Side-chain preferences of a nanobody directed against a PqqD family protein

The target was a PqqD family protein from Bacteroidota, and the sequence used may represent a single domain of it.

Target sequence: MDTTKYFYRNVIFSKSGNQISLIDIHNPDNEKQELVQWFGIVLQLADGQHTVEELFNLLSHKYKGTPPANLKKTIHSVVDRLAEANFIMLTEDKTELPYYLSMPYEMLDIAKAKKLLKEDQDKFNKE

The binder was a nanobody (VHH) of 121 residues, with this starting sequence: QVQLQESGGGLVQPGGSLRLSCAASGFTFKDSNMSWVRQAPGEGREWVSSIDSILGDTVYADSVKGRFTIARDNVKNTLYLLMDSLKSDDTAVYYCAKGKTMIFAKDFDYWGQGTQVTVSS

Backbone model:
């Protein structure tokens, strides 16, 4: 994997304390799909403004002394699996997130988020 | 053929300790998130604890934090639950559960027959 690429989330997420979940904005009363902690951490950090290498450096910073030997392999595996699931995308350049992906579901103006999502979907379908 | 076999349950006095084991086969144990789930008589299943396959990070239900310890041995393909300071409320059948994916927590596709833990009042 090219760790110099930027990464950004491609799904709406819910945050409750440290728990990250996927949520369907059209059916918010459905049971949320809770993520395993490391997948939630990486999804939260997927703002399109940082590279995978910067992610590793940030996370390794939290260890006193040397980080665990498998941390880099672990982060690469998490990024790969999220990308395979289309929950994140890798790109060459910094990417600004649309409003409905820029913050947790709980902070969104839902009517605004749905409108902007529909507008983006309509633009994709016309092009 | 995923197989999960729990053992180590029994009768114990309040304040006592037990160590549960779950022998696993038929899948790549080291790549799976593993959990303990319990069911008390007449109640639904309650998630107890999980240990991920990423860095072995552990999470616990509030009702067991500080008393229970989940651990895994990826060489022996065995999941453990060390239970200390047991209370009557901990009386239940304890099930070992395999995570369905690496990404989603508390989403299980296989579990064992369970082992009975009884804490006498």
């Amino acid at each position: 994997m090219d760790t110099t690429k930027y990464f950004y989330r491609n799904v709406i997420f819910s945050k409750s304390g440290n728990q990250i979940s996927l949520i369907d904005i059209h059916n918010p009363d459905n049971e949320k799909q809770e993520l395993v902690q490391w997948f939630g951490i990486v999804l939260q950090l997927a703002d399109g403004q940082h590279t995978v290498e910067e992610l590793f450096n940030l996370l390794s910073h939290k260890y006193k002394g040397t980080p665990p030997a498998n941390l880099k392999k672990t982060i690469h595996s998490v990024v790969d699996r999220l990308a395979e699931a289309n929950f994140i995308m890798l790109t060459e350049d910094k990417t600004e997130l649309p409003y409905y992906l820029s913050m947790p579901y709980e902070m969104l103006d839902i009517a605004k988020a749905k409108k902007l999502l529909k507008e983006d979907q309509d633009k994709f379908n016309k092009e | 053929q995923v197989q999960l076999q729990e053992s180590g349950g029994g009768l114990v006095q309040p304040g006592g300790s037990l160590r549960l084991s779950c022998a696993a086969s038929g899948f790549t144990f080291k790549d799976s998130n593993m959990s303990w789930v319990r069911q008390a008589p007449g109640e639904g299943r309650e998630w107890v604890s999980s240990i991920d396959s990423i860095l072995g990070d552990t999470v616990y239900a509030d009702s067991v934090k500080g008393r229970f310890t989940i651990a895994r041995d990826n060489v022996k393909n065995t999941l453990y639950l060390l239970m200390d300071s047991l209370k009557s409320d901990d009386t239940a059948v304890y099930y070992c559960a395999k995570g369905k994916t690496m990404i989603f927590a508390k989403d299980f596709d296989y579990w064992g027959q369970g082992t009975q833990v009884t804490v006498s009042s």

The site centred on the target's loop from Gln33 to Val36 and the helical residues Gln37, Trp38 and Phe39 that follow it, with Leu22, Arg81 and Phe87 nearby. The nanobody's CDR2 lay against Val36, Trp38 and Phe39, while its CDR3 ran alongside the loop. Numbering is sequential along each chain and follows no antibody scheme. None of these nanobodies was made or assayed, and all structures and binding effects are computed predictions.

1. The first mutant carried aspartate in place of Leu55 in CDR2 and glutamine in place of Met102 in CDR3. The leucine had rested on the target's Trp38, and the methionine on Phe39 and Arg81. By the model, this mutant was far more likely to bind, and it became the working design. Asp55 formed a hydrogen bond to Trp38, Gln102 retained only Phe39, and the binder's Ile103 now reached Leu82. The new bond may have contributed, although the pairing left each mutation's share uncertain.

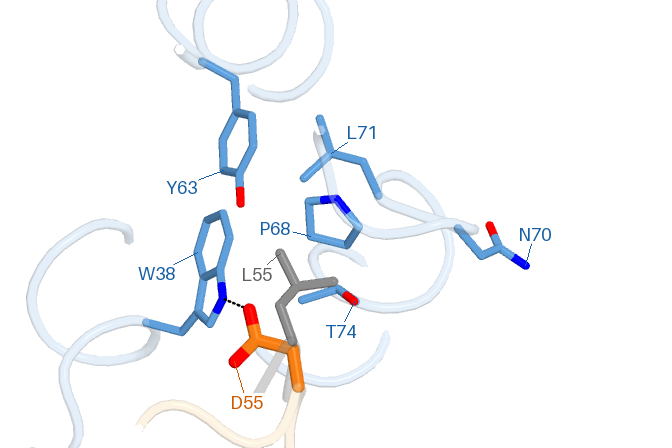
Aspartate (orange) in place of Leu55 (gray), with target residues including Trp38, Tyr63 and Thr74 in blue. Here and below, any dashes link polar atoms that lie close in one sampled model; the text goes by what most predictions agree on, which may be fewer bonds.

2. Phenylalanine was put in place of Ile103, a CDR3 residue that made a backbone hydrogen bond with the target's Val36 and lay against Phe39, Arg81, Leu82 and Phe87. The mutation was expected to hurt and was not kept. The ring preserved these contacts and added Ala85, so lost contacts could not explain the result. It may have been too bulky to sit comfortably.

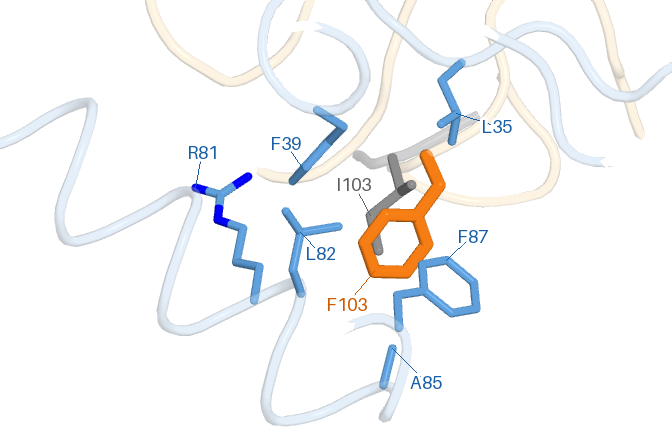
Phenylalanine in place of Ile103, with the target's Phe39, Arg81, Ala85 and Phe87.

3. This mutant had asparagine in place of Asp57, a CDR2 residue that only grazed the target's Gln37. The model made it more likely to bind, and it became the working design. Asn57 settled against Gln37. Since the two side chains are similar in size, removal of the negative charge may have mattered more than the closer contact.

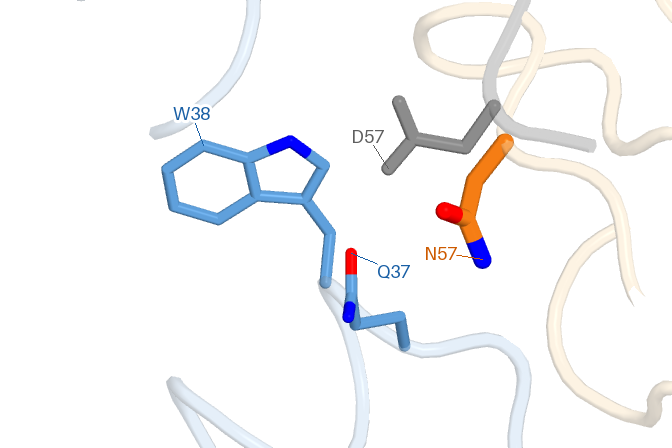
Asparagine in place of Asp57, beside the target's Gln37 and Trp38.

4. Isoleucine in place of Asp52 was combined with phenylalanine in place of Asp55. These CDR2 aspartates had, respectively, touched the target's Val36 and hydrogen-bonded to Trp38. Together the mutations were expected to hurt greatly, and both were discarded. The nanobody could no longer be placed reliably on the target. Exchanging small polar groups for hydrophobic bulk may have disturbed CDR2, but neither mutation could be blamed individually.

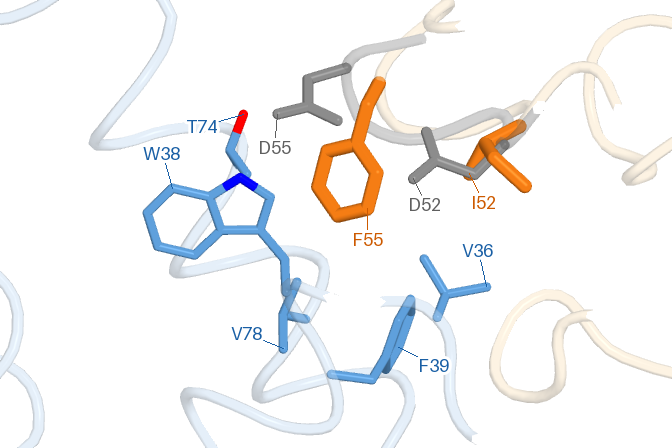
Isoleucine in place of Asp52 and phenylalanine in place of Asp55, with the target's Val36, Trp38 and Phe39.

5. CDR2 next received phenylalanine in place of Ile54, which had leaned on the target's Trp38 and Phe39. Binding was less likely by the model, so isoleucine stayed. The ring kept Phe39 and reached Thr74 and Val78, but left Trp38, while the binder's Asn57 exchanged packing for a hydrogen bond with Gln37. The smaller, branched side chain probably fitted the adjacent aromatic rings better.

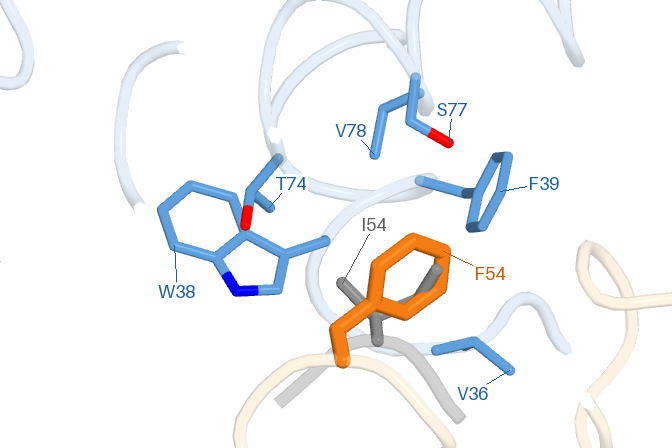
Phenylalanine in place of Ile54, with the target's Trp38, Phe39, Thr74 and Val78.

6. Lysine was introduced in place of Ala105 in CDR3, where alanine had touched the target's Glu34 and shared a backbone hydrogen bond with it. The mutant was about as likely to bind, by the model, and was not adopted. Lysine kept that bond, added another to Gln19 and met Leu35 and Val36, while the binder's Asn57 lost Gln37. The cost of confining a flexible, charged side chain may have offset the gains.

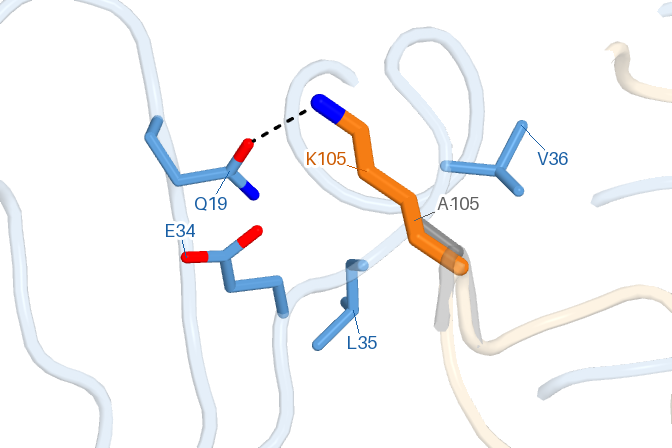
Lysine in place of Ala105, near the target's Gln19, Glu34, Leu35 and Val36.

7. Tryptophan in place of Asp55 was paired with phenylalanine in place of Ile103. The aspartate had bonded to the target's Trp38, and the isoleucine had contacted Val36, Phe39, Arg81 and Phe87. The model rated this mutant far less likely to bind, and it was set aside. Trp55 spread over Val36, Trp38, Phe39, Thr74 and Val78, but the hydrogen bond was gone and the binder's Ile54 lost Trp38. Because Phe103 alone had cost less in an earlier design, the tryptophan probably added to the penalty.

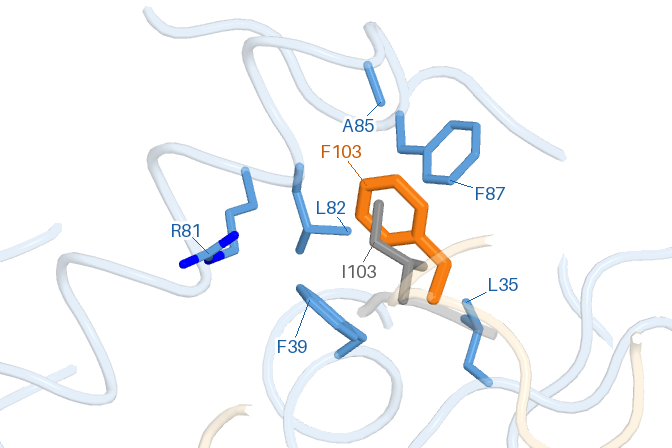
Phenylalanine in place of Ile103 in the double mutant, with the target's Phe39, Arg81, Leu82 and Phe87.

8. Methionine in place of Asp55 altered only the hydrogen-bonding partner of the target's Trp38. It was expected to hurt, and aspartate was retained. Methionine touched Trp38, Pro68 and Thr74 without forming the bond, and the binder's Asn57 parted from Gln37. This single mutation suggested that a polar partner for Trp38 was worth more here than broader hydrophobic contact.

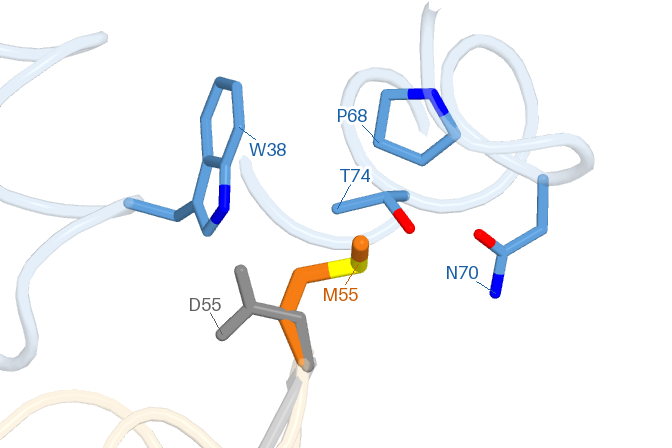
Methionine in place of Asp55, with the target's Trp38, Pro68 and Thr74.

9. The next mutant had isoleucine in place of Ala105, whose contacts had been confined to the target's Glu34. This mutation was expected to help and entered the working design. Ile105 preserved the backbone bond and extended over Leu35 and Val36. Lysine had reached the same residues without benefit, so the gain plausibly came from a compact, hydrophobic, β-branched side chain, which also suits an extended backbone.

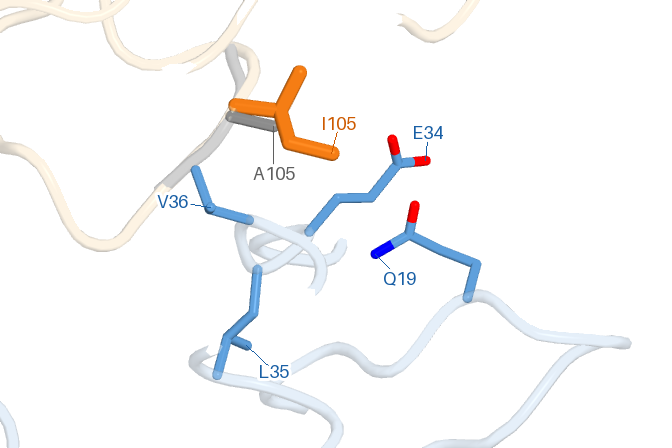
Isoleucine in place of Ala105, alongside the target's Glu34, Leu35 and Val36.

10. Glycine in place of Asn57 removed the side chain that had rested on the target's Gln37. Little change in binding was predicted, and asparagine remained. Glycine made no lasting contact with the target. The Gln37 contact thus seemed dispensable, supporting the view that asparagine had helped mainly by replacing aspartate.

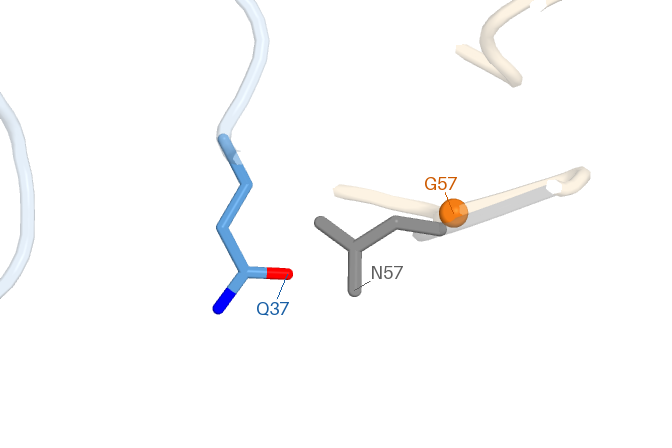
Glycine in place of Asn57, with the target's Gln37.

11. Aspartate was put in place of both Asn57, which had touched the target's Gln37, and Lys106 of CDR3, which had formed a salt bridge with Glu34. By the model, binding became far less likely, and neither mutation was kept. No dependable arrangement of the complex emerged. Asp57 had already appeared unfavorable and Asp106 would probably repel Glu34, though the latter mutation was never examined alone.

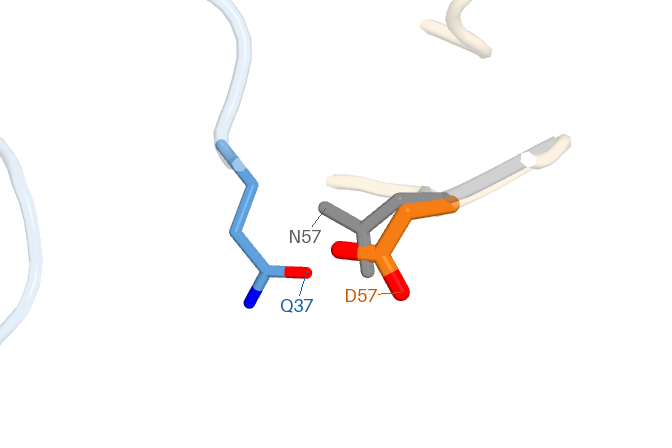
Aspartate in place of Asn57, overlaid on the working design's pose beside the target's Gln37.

12. Arginine was tried in place of Asp107, a CDR3 residue with no persistent target contact. It was expected to hurt severely and was dropped. The model found no reliable binding position, and the earlier contacts offered no explanation. The aspartate may have supported the shape of CDR3, or the reversed charge may have been poorly tolerated near the target's Lys32.

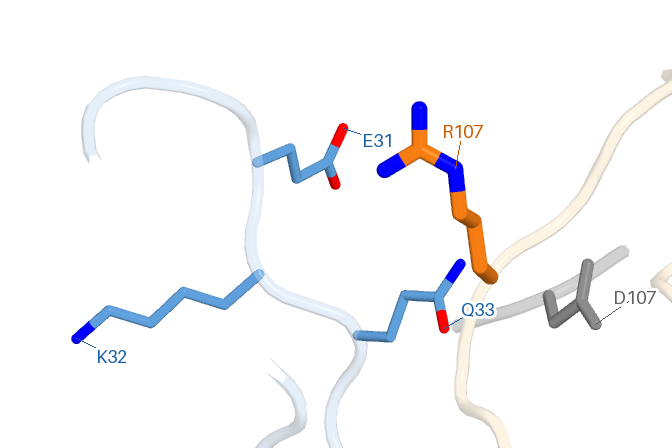
Arginine in place of Asp107, with the target's Glu31, Lys32 and Gln33.

13. This mutant carried leucine in place of Phe104, whose ring had projected from CDR3 against the target's Leu22, Gln33, Leu35 and Phe87. It was much less likely to bind, by the model, so phenylalanine stayed. Leucine held Gln33 and Leu35 but lost Leu22 and Phe87, and the salt bridge of the binder's Lys106 shifted from Glu34 to Glu31. The larger ring was apparently needed to span this mostly hydrophobic patch.

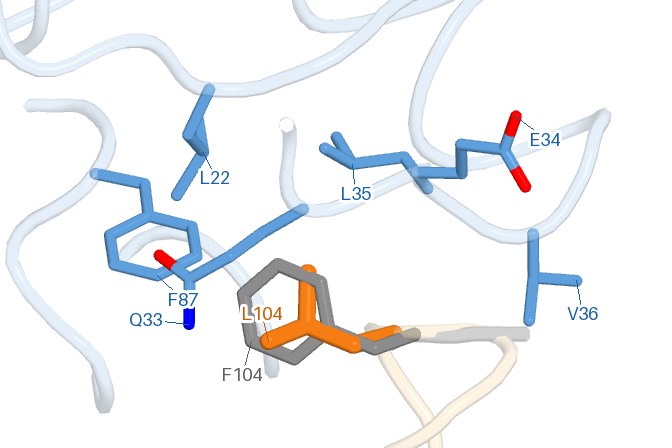
Leucine in place of Phe104, with the target's Leu22, Gln33, Leu35 and Phe87.

14. Proline was introduced in place of Ile105, which had covered the target's Glu34 to Val36 and bonded to the backbone of Glu34. The mutation was expected to hurt greatly and was rejected. Proline touched the same residues but, lacking an amide hydrogen, could not donate a backbone hydrogen bond. Loss of the bond to Glu34 was the most likely cause.

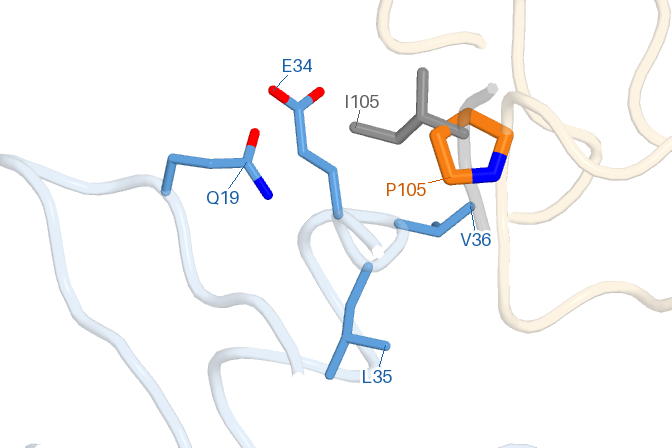
Proline in place of Ile105, alongside the target's Glu34, Leu35 and Val36.

15. Leucine was put in place of Ile103, which had bonded to the target's Val36 backbone and sat against Phe39, Arg81 and Phe87. It was expected neither to help nor to hurt appreciably, and the working design stood. Leucine gave up only Arg81, suggesting that aliphatic character and size mattered more than the exact branching.

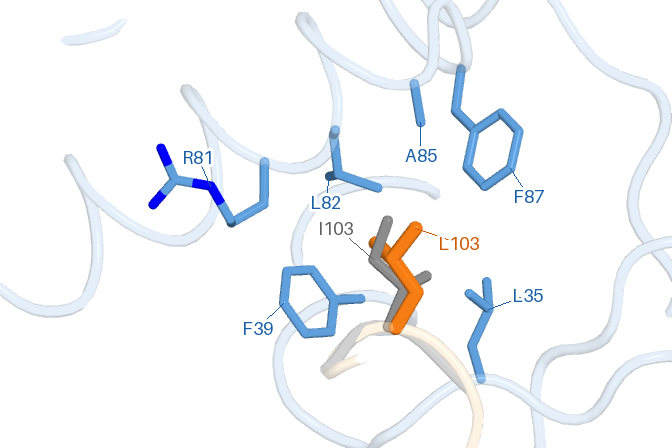
Leucine in place of Ile103, with the target's Phe39, Arg81 and Phe87.

The best design overall was mutant 9, which the model rated far more likely to bind than the starting nanobody. It carried aspartate in place of Leu55, asparagine in place of Asp57, glutamine in place of Met102 and isoleucine in place of Ala105, and its interface was predicted with confidence.

Final sequence: QVQLQESGGGLVQPGGSLRLSCAASGFTFKDSNMSWVRQAPGEGREWVSSIDSIDGNTVYADSVKGRFTIARDNVKNTLYLLMDSLKSDDTAVYYCAKGKTQIFIKDFDYWGQGTQVTVSS

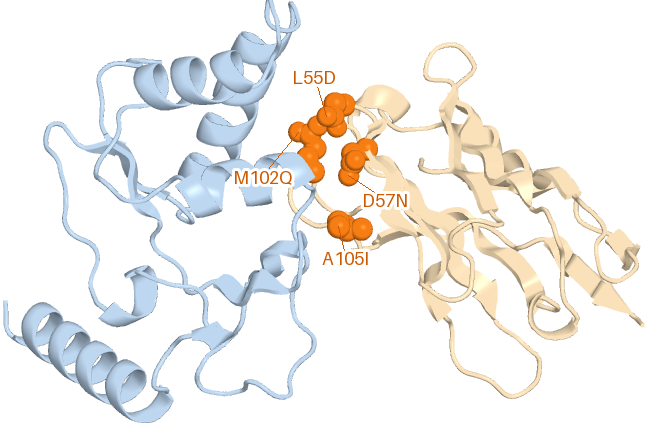
The final complex, with the target in pale blue, the nanobody in pale orange and the side chains that differ from the start as orange spheres.

The predictions favored a CDR3 whose backbone paired with the target's Val36 and Glu34 through binder positions 103 and 105. The preferred side chains were isoleucine or leucine at 103, phenylalanine at 104 to reach the target's Leu22 and Phe87, and isoleucine at 105. The binder's Lys106, opposite Glu34, and Asp107 appeared worth preserving, whereas the contribution of Gln102 was never isolated. In CDR2, the predictions favored isoleucine at 54 against the target's Trp38 and Phe39, aspartate at 55 to hydrogen-bond with Trp38, and an uncharged residue at 57. They disfavored phenylalanine at 54 or 103, hydrophobic bulk at 55, leucine at 104, proline at 105, and charge reversal at 107 and probably 106.